Student: The target is an OmpA family protein from Alphaproteobacteria.

Target sequence: MVFFDWDSAVVTPQAAAIIADAAKAFRETGQAQILVEGHTDRSGPARYNDGLSVRRAEAVKAELAKHGIAPDVVATHGYGENAPLIETLDGVREPQNRRVEITFP

Starting binder: GRVIVIFEDGTYIEITLEESREMKRRIRRIYRENPNASKREVLRKVLEVLNEGKIKSGQPEIDIDKPLDKDGNPDPSAQQ

Modelled complex:
């Protein structure tokens, strides 16, 4: 199973479980802020990927809120294809770039 | 601080902020030295190094070619 369906910002049950555990750990540590960064690969139009990355970051923020994390402590940012984990040429599909990073500073 | 990286394919890792920065540095270095290297193998090798001695039971592997069973666990038939 996947954390997001292809071309979708809907958080799957598997992703929701991981996010729930993260929310519990955050409340236990007393951290003040969470950063959620969305990323895509370079396949498909860049403008579309910009939007998808934002939508995925916002979906994670909404899932965190279901588990007691006030939205005002969660900052979201969508990078589209512009901050790859693995550098590729334009148009190249790279599953390892299609990710969301959740940072507890 | 800590970072959780959730990949589209259902894998995830949990690492410290320092480990995240080092992971990215190592990936960039390996790629600069080996531009045609398998992208999956580069990430897997870097994560193996960074998670040595810190891997918690049940964390998934990052190898996207590795099949999963119906419960979402690594398929034992793919292990040696």
């Amino acid at each position: 199973m996947v954390f997001f369906d292809w071309d979708s910002a809907v958080v799957t049950p598997q992703a929701a479980a991981i996010i729930a555990d993260a929310a519990k750990a955050f409340r236990e540590t007393g951290q003040a802020q969470i950063l959620v960064e969305g990323h895509t690969d370079r396949s498909g139009p860049a403008r579309y990927n910009d939007g998808l990355s934002v939508r995925r970051a916002e979906a994670v923020k909404a899932e965190l809120a279901k588990h007691g994390i006030a939205p005002d402590v969660v900052a979201t940012h969508g990078y589209g294809e512009n901050a790859p984990l693995i550098e590729t040429l334009d148009g190249v599909r790279e599953p390892q770039n299609r990710r969301v990073e959740i940072t507890f500073p | 601080g800590r970072v959780i990286v959730i990949f589209e394919d259902g894998t995830y890792i949990e690492i410290t902020l320092e480990e995240s920065r080092e992971m990215k540095r190592r990936i960039r270095r390996i790629y600069r030295e080996n531009p045609n290297a398998s992208k999956r193998e580069v990430l897997r090798k870097v994560l193996e190094v960074l998670n040595e001695g810190k891997i918690k039971s049940g964390q998934p592997e990052i190898d996207i070619d590795k099949p999963l069973d119906k419960d979402g666990n690594p398929d034992p038939s793919a292990q040696q």

All structures and binding changes here are computed predictions, not measurements. In which direction does P to I at binder position 67 push binding?

Tutor: Upward, in the prediction. The loop proline has no lasting contact, whereas I67 hydrogen-bonds through its backbone to target Q96, and binder K70 reaches target P95. Removing proline's rigid ring may let the loop settle closer, although contacts with target F3 are lost. This variant becomes the working design.

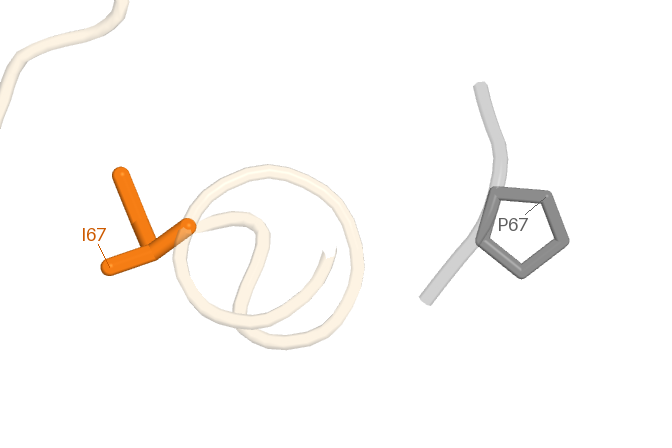
P to I at position 67, old side chain gray and new orange, with no target residue near enough to appear in blue. Throughout, dashed lines are the polar contacts of just the one model drawn; the text goes by what most predictions agree on, which may be fewer bonds.

Student: Do V to A at position 3, K to Y at 39 and Q to L at 79 strengthen the binder's hold?

Tutor: No, predicted binding weakens, so none is kept. On the binder's first strand, V3 rests against target T103, which the smaller alanine only grazes. Y39 adds target E87 and T88 to its I86 contact, and position 79 stays unengaged. Thinner strand packing could be the cost, but it isn't isolated.

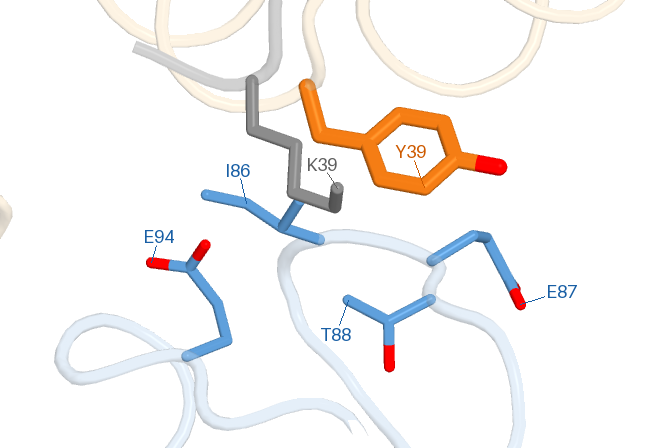
K to Y at position 39, with target I86, E87, T88 and E94.

Student: How does L to E at position 17, with K to L at 39 and L to Y at 68, stack up against the working design?

Tutor: Behind it on modelled binding. E17 meets target T103 more fully and L39 adds target E94, but Y68 finds no stable partner. The binder shifts and loses the bond from I67 to target Q96. Any of the substitutions could be responsible.

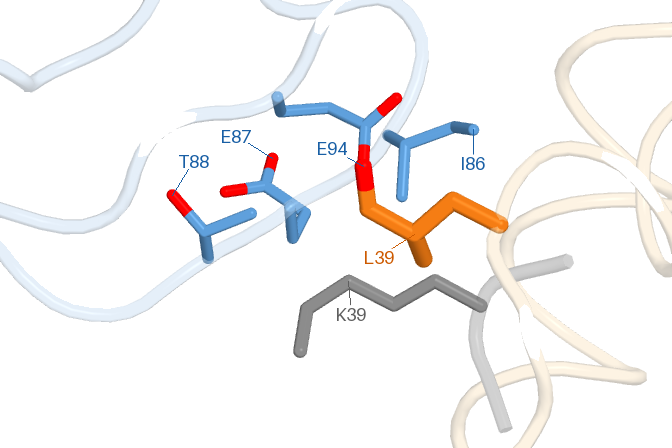
K to L at position 39, near target I86 and E94.

Student: Will the target be bound less tightly after V to H at position 5, L to F at 17 and Q to M at 80?

Tutor: Yes, less tightly, as computed. V5 lies against target R99 and E101, while histidine keeps only E101. F17 meets target T103, and M80 stays free. The binder moves and its loop releases target P95 and Q96, which may contribute.

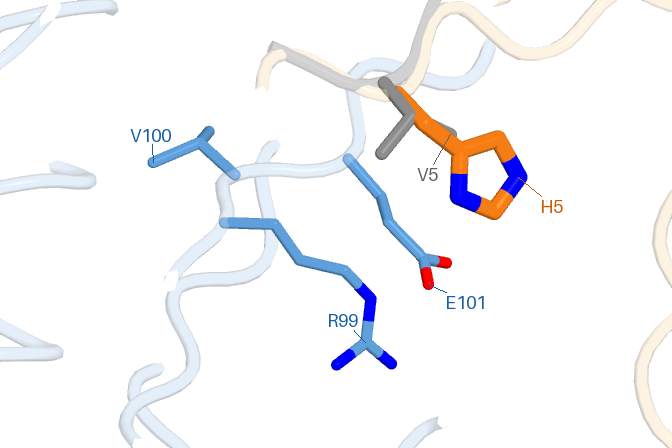
V to H at position 5, with target R99, V100 and E101.

Student: What are I to V at position 6, Y to Q at 12 and L to F at 43 likely to do to binding?

Tutor: Likely nothing, the prediction says, so the working design stands. V6 keeps the backbone bond to target V100 and trades target I19 for F3. Q12 mostly lets go of target I18, while F43 adds target L85. Gains and losses may cancel.

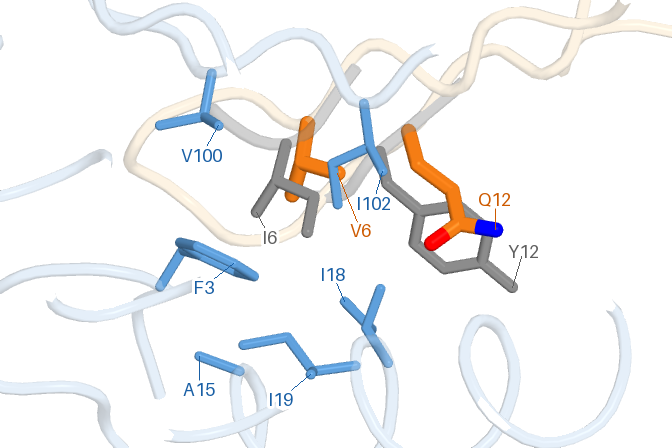
I to V at position 6 and Y to Q at 12, with target F3, I18 and I19.

Student: Which way does E to Y at position 8 push binding?

Tutor: Downward, by prediction. Binder E8, in the loop after the first strand, forms salt bridges with target R56 and R98 and touches W6. Tyrosine keeps the backbone bond and packing with R98 but loses the rest. These arginines seem to want a negative partner.

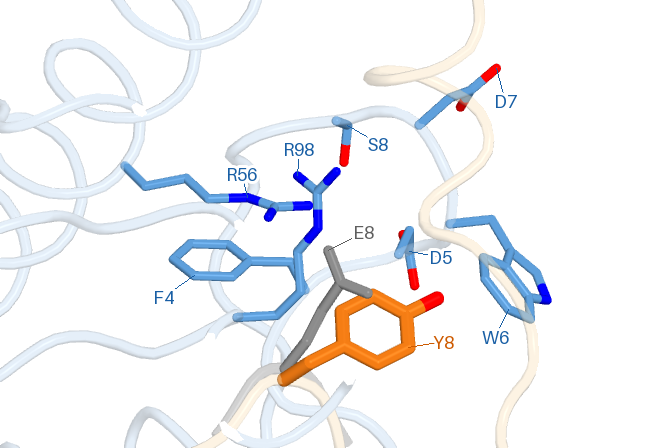
E to Y at position 8, with target W6, R56 and R98.

Student: Does Q to Y at position 79 strengthen the hold on the target?

Tutor: No, computed binding stays roughly where it is. Tyrosine brings the binder's previously unengaged tail against target R93, but a contact from a presumably mobile end may be worth little. It isn't carried forward.

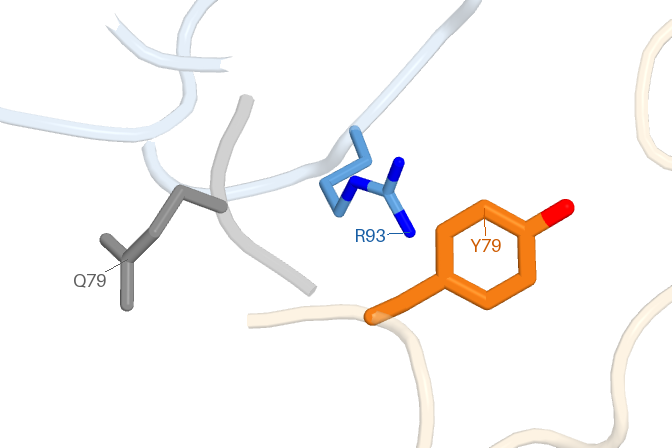
Q to Y at position 79, beside target R93.

Student: How does Y to L at position 12, with I to Y at 27 and L to F at 68, compare with the working design?

Tutor: It falls behind in predicted binding. L12 still touches target I18, and F68 only brushes target Q96, as leucine does. In the first helix, position 27 switches from target L85 to I86. Contacts with target I19 and P95 disappear elsewhere, but no single cause stands out.

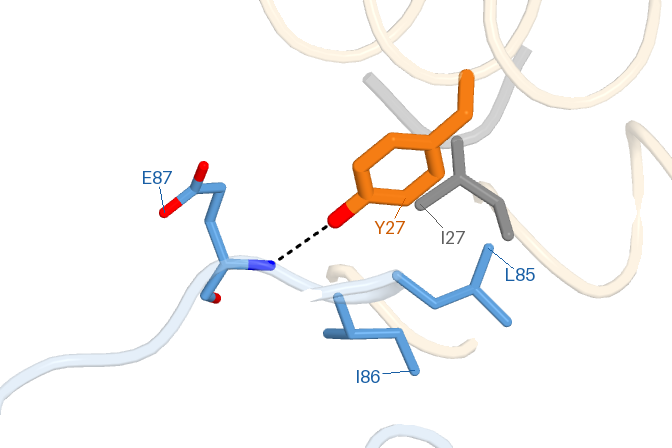
I to Y at position 27, with target L85, I86 and E87.

Student: Will the target be held less tightly after R to V at position 2?

Tutor: No, about equally tightly in the model. Both residues bond backbone to backbone with target F104, which probably makes the side chain unimportant. The working design keeps R2.

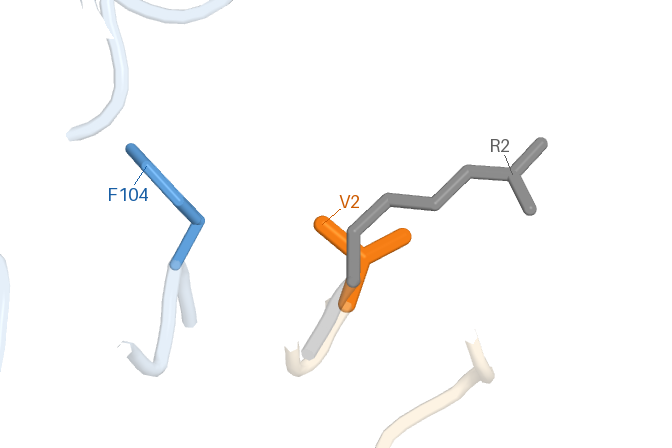
R to V at position 2, beside target F104.

Student: What are V to I at position 5, L to Y at 68 and D to K at 75 likely to do?

Tutor: Likely enhance binding, by a large predicted margin, and this becomes the working design. I5 keeps target R99 and E101 with a bulkier side chain. Where L68 only skims target Q96, Y68 hydrogen-bonds to it and to E94. K75 has no regular partner. The binder shifts, bringing its I62 onto target Q96 and its P74 onto target P95, while the I67 and K70 contacts lapse.

The credit belongs to the set. Y68 also appears in an earlier, losing variant without these bonds, so its value seems to depend on context.

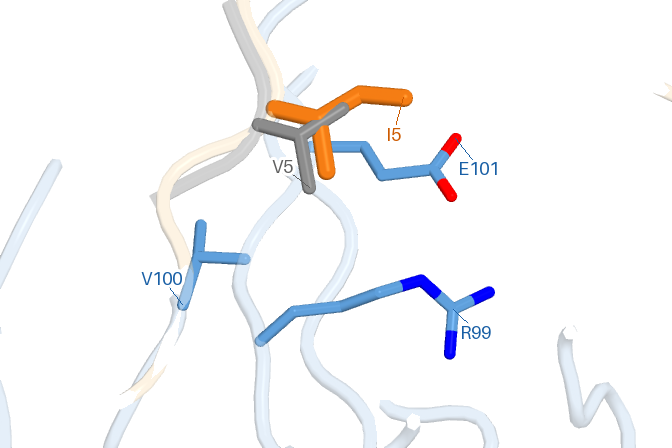
V to I at position 5, with target R99, V100 and E101.

Student: In which direction does I to R at position 5 push binding?

Tutor: Sharply downward, as modelled. Arginine gains a salt bridge with target E101 but puts positive charge beside target R99. The binder shifts, with F7 leaving target L85 and Y31 leaving target E87. Neutral isoleucine probably suits this spot because it packs along both charged side chains without repelling either.

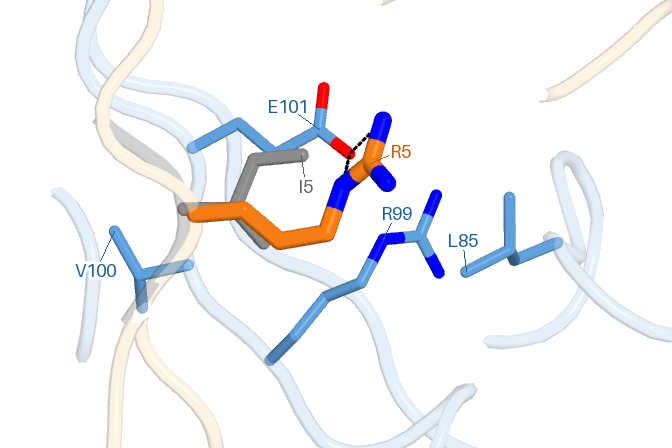
I to R at position 5, with target L85, R99 and E101.

Student: Does I to M at position 6 strengthen the binder's grip?

Tutor: No, expected binding is about the same, and I6 stays. Methionine retains target F3, I18 and the V100 backbone bond, and also reaches A15 and I19. This hydrophobic patch appears to accept different nonpolar shapes without rewarding extra reach.

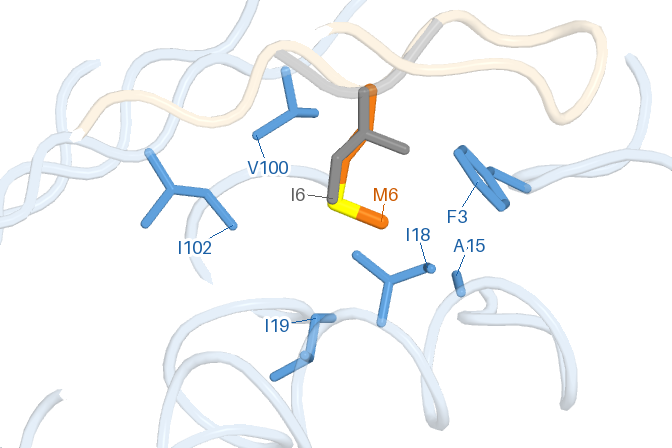
I to M at position 6, with target F3, A15, I18 and I19.

Student: How does I to R at position 6 stack up against the working design?

Tutor: Far behind on predicted binding. The backbone bond to target V100 survives, but arginine abandons target F3 and I18 for W6. Strand pairing alone seems insufficient when a charged side chain replaces the nonpolar one.

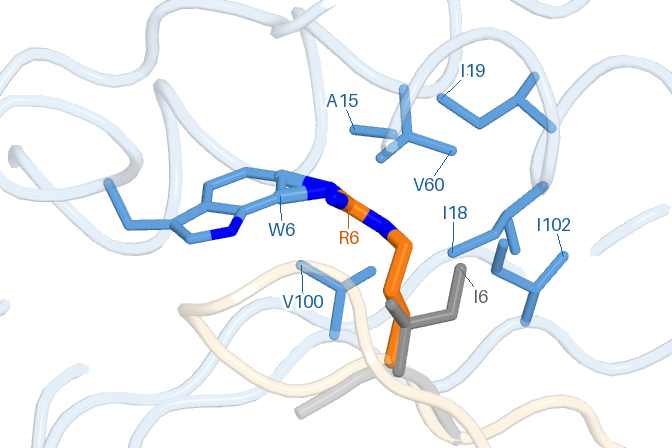
I to R at position 6, with target W6, I18 and V100.

Student: Will binding be looser after I to Y at position 5, I to V at 6 and K to V at 24?

Tutor: Yes, much looser, as computed. Y5 loses target R99, V6 loses target I18, and V24 gives up lysine's salt bridge to target E101. Since V6 is tolerated in an earlier combination, positions 5 and 24 are likelier causes, though neither is isolated.

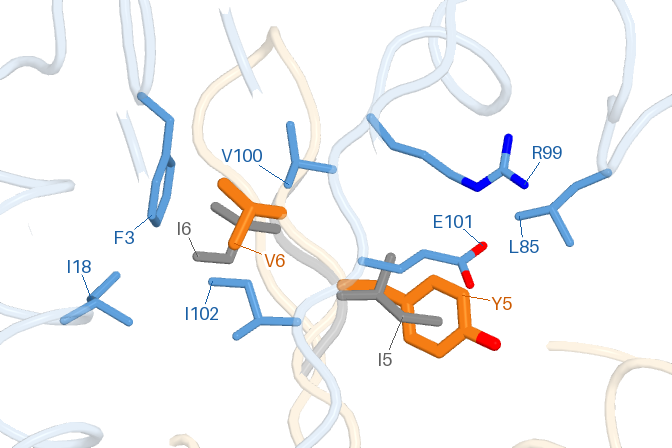
I to Y at position 5 and I to V at 6, with target F3, I18, R99 and E101.

Student: What are V to S at position 3, V to I at 46 and L to Y at 50 likely to do?

Tutor: Likely diminish binding, and the predicted drop is large. S3 hardly reaches target T103, and positions 46 and 50 in the second helix lose their faint contacts around target L85. Binder I6, I62 and Y68 also lose packing, so the disturbance looks widespread.

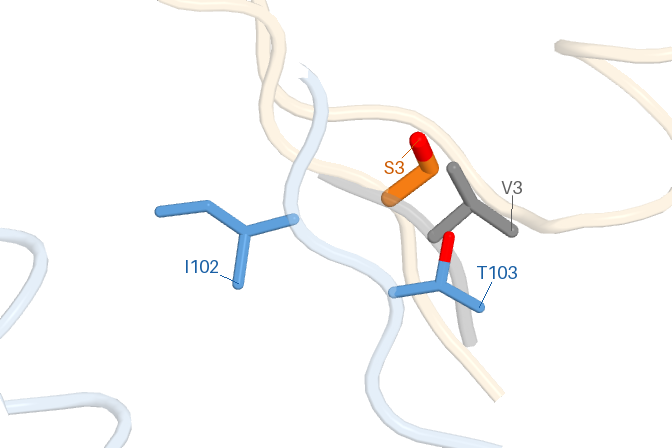
V to S at position 3, with target I102 and T103.

Student: Where does V to Q at position 3 push binding?

Tutor: Steeply downward, in the prediction. Glutamine replaces valine's packing on target T103 with a hydrogen bond and reaches target E101, while binder F7 and L43 come off target L85 and I86. Together with the alanine and serine variants, this suggests a need for a branched nonpolar residue, a type that also favors strands.

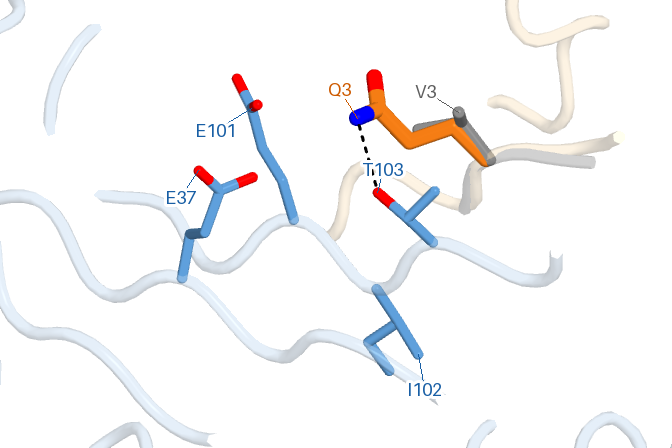
V to Q at position 3, with target E101, I102 and T103.

Student: Do L to K at position 17, D to F at 71 and P to S at 74 strengthen the hold?

Tutor: No, modelled binding gets much weaker. K17 settles against target T103 and F71 gains target P95 and Q96, but S74 loses proline's contacts with target R93 and P95. Binder F7 and Y31 also release target L85 and E87. These losses may outweigh the gains.

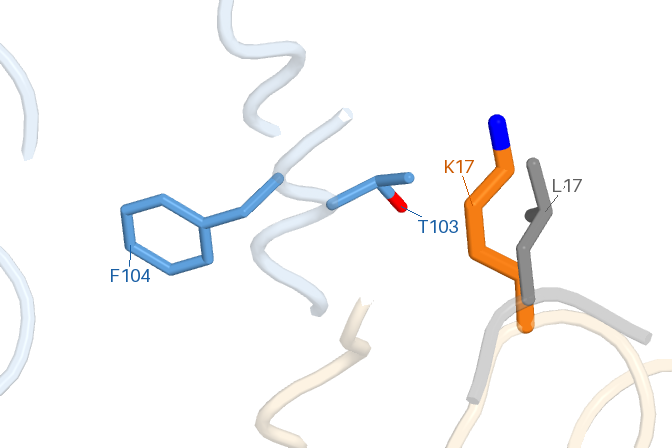
L to K at position 17, with target T103 and F104.

Student: How does I to V at position 64 compare with the working design?

Tutor: Far behind in computed binding. Neither loop residue touches the target consistently, so direct contacts don't explain it. Binder I62 loses target Q96 and Y31 loses its bond to target E87, hinting that I64 supports the binder's own shape.

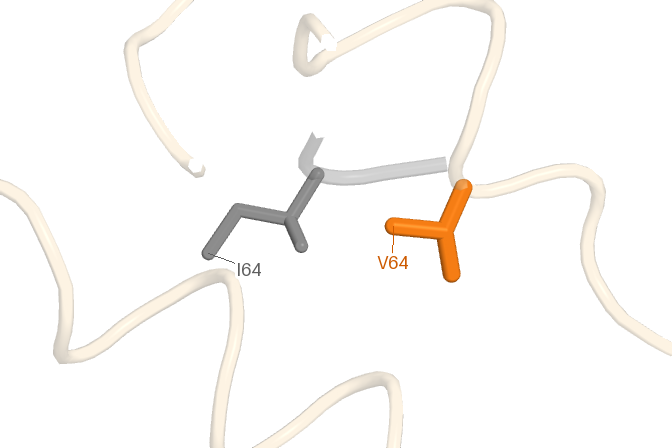
I to V at position 64, with no target residue near enough to draw.

Student: Which design is best overall?

Tutor: The one combining P to I at position 67, V to I at 5, L to Y at 68 and D to K at 75. It is predicted to bind far better than the start, with a confidently modelled interface.

Its sequence: GRVIIIFEDGTYIEITLEESREMKRRIRRIYRENPNASKREVLRKVLEVLNEGKIKSGQPEIDIDKIYDKDGNPKPSAQQ

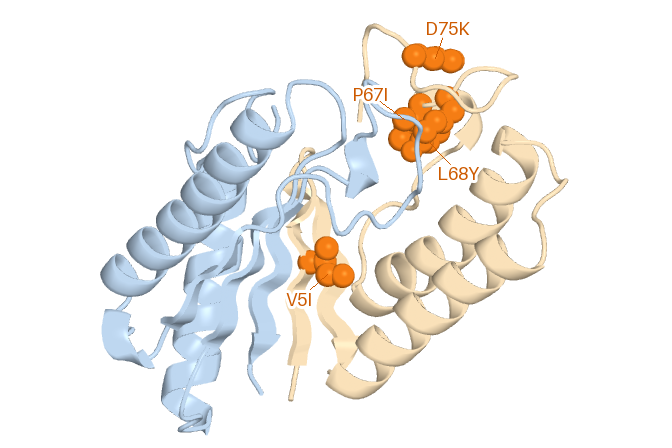
The final complex, target pale blue and binder pale orange, with side chains that differ from the start as orange spheres.

Student: What does this target want from a binder?

Tutor: The predictions favor a strand whose backbone pairs with target V100, I102 and F104. Along it, they prefer valine at binder position 3, an uncharged branched residue such as isoleucine at 5, and isoleucine or methionine at 6 for target F3 and I18. Glutamate follows at 8, facing target R98.

Around that strand, the favored design covers target L85, I86 and E87 with its F7, Y31 and L43, and pairs its K24 with target E101. Its loop does better with isoleucine than proline at 67, and presents I62, Y68 and P74 to the target stretch from R93 to Q96.

Binder positions 2 and 79 look tolerant. The predictions disfavor arginine at 5 or 6, small or polar residues at 3, losing the charge at 8, and trimming I64, even though it has no lasting contact with the target.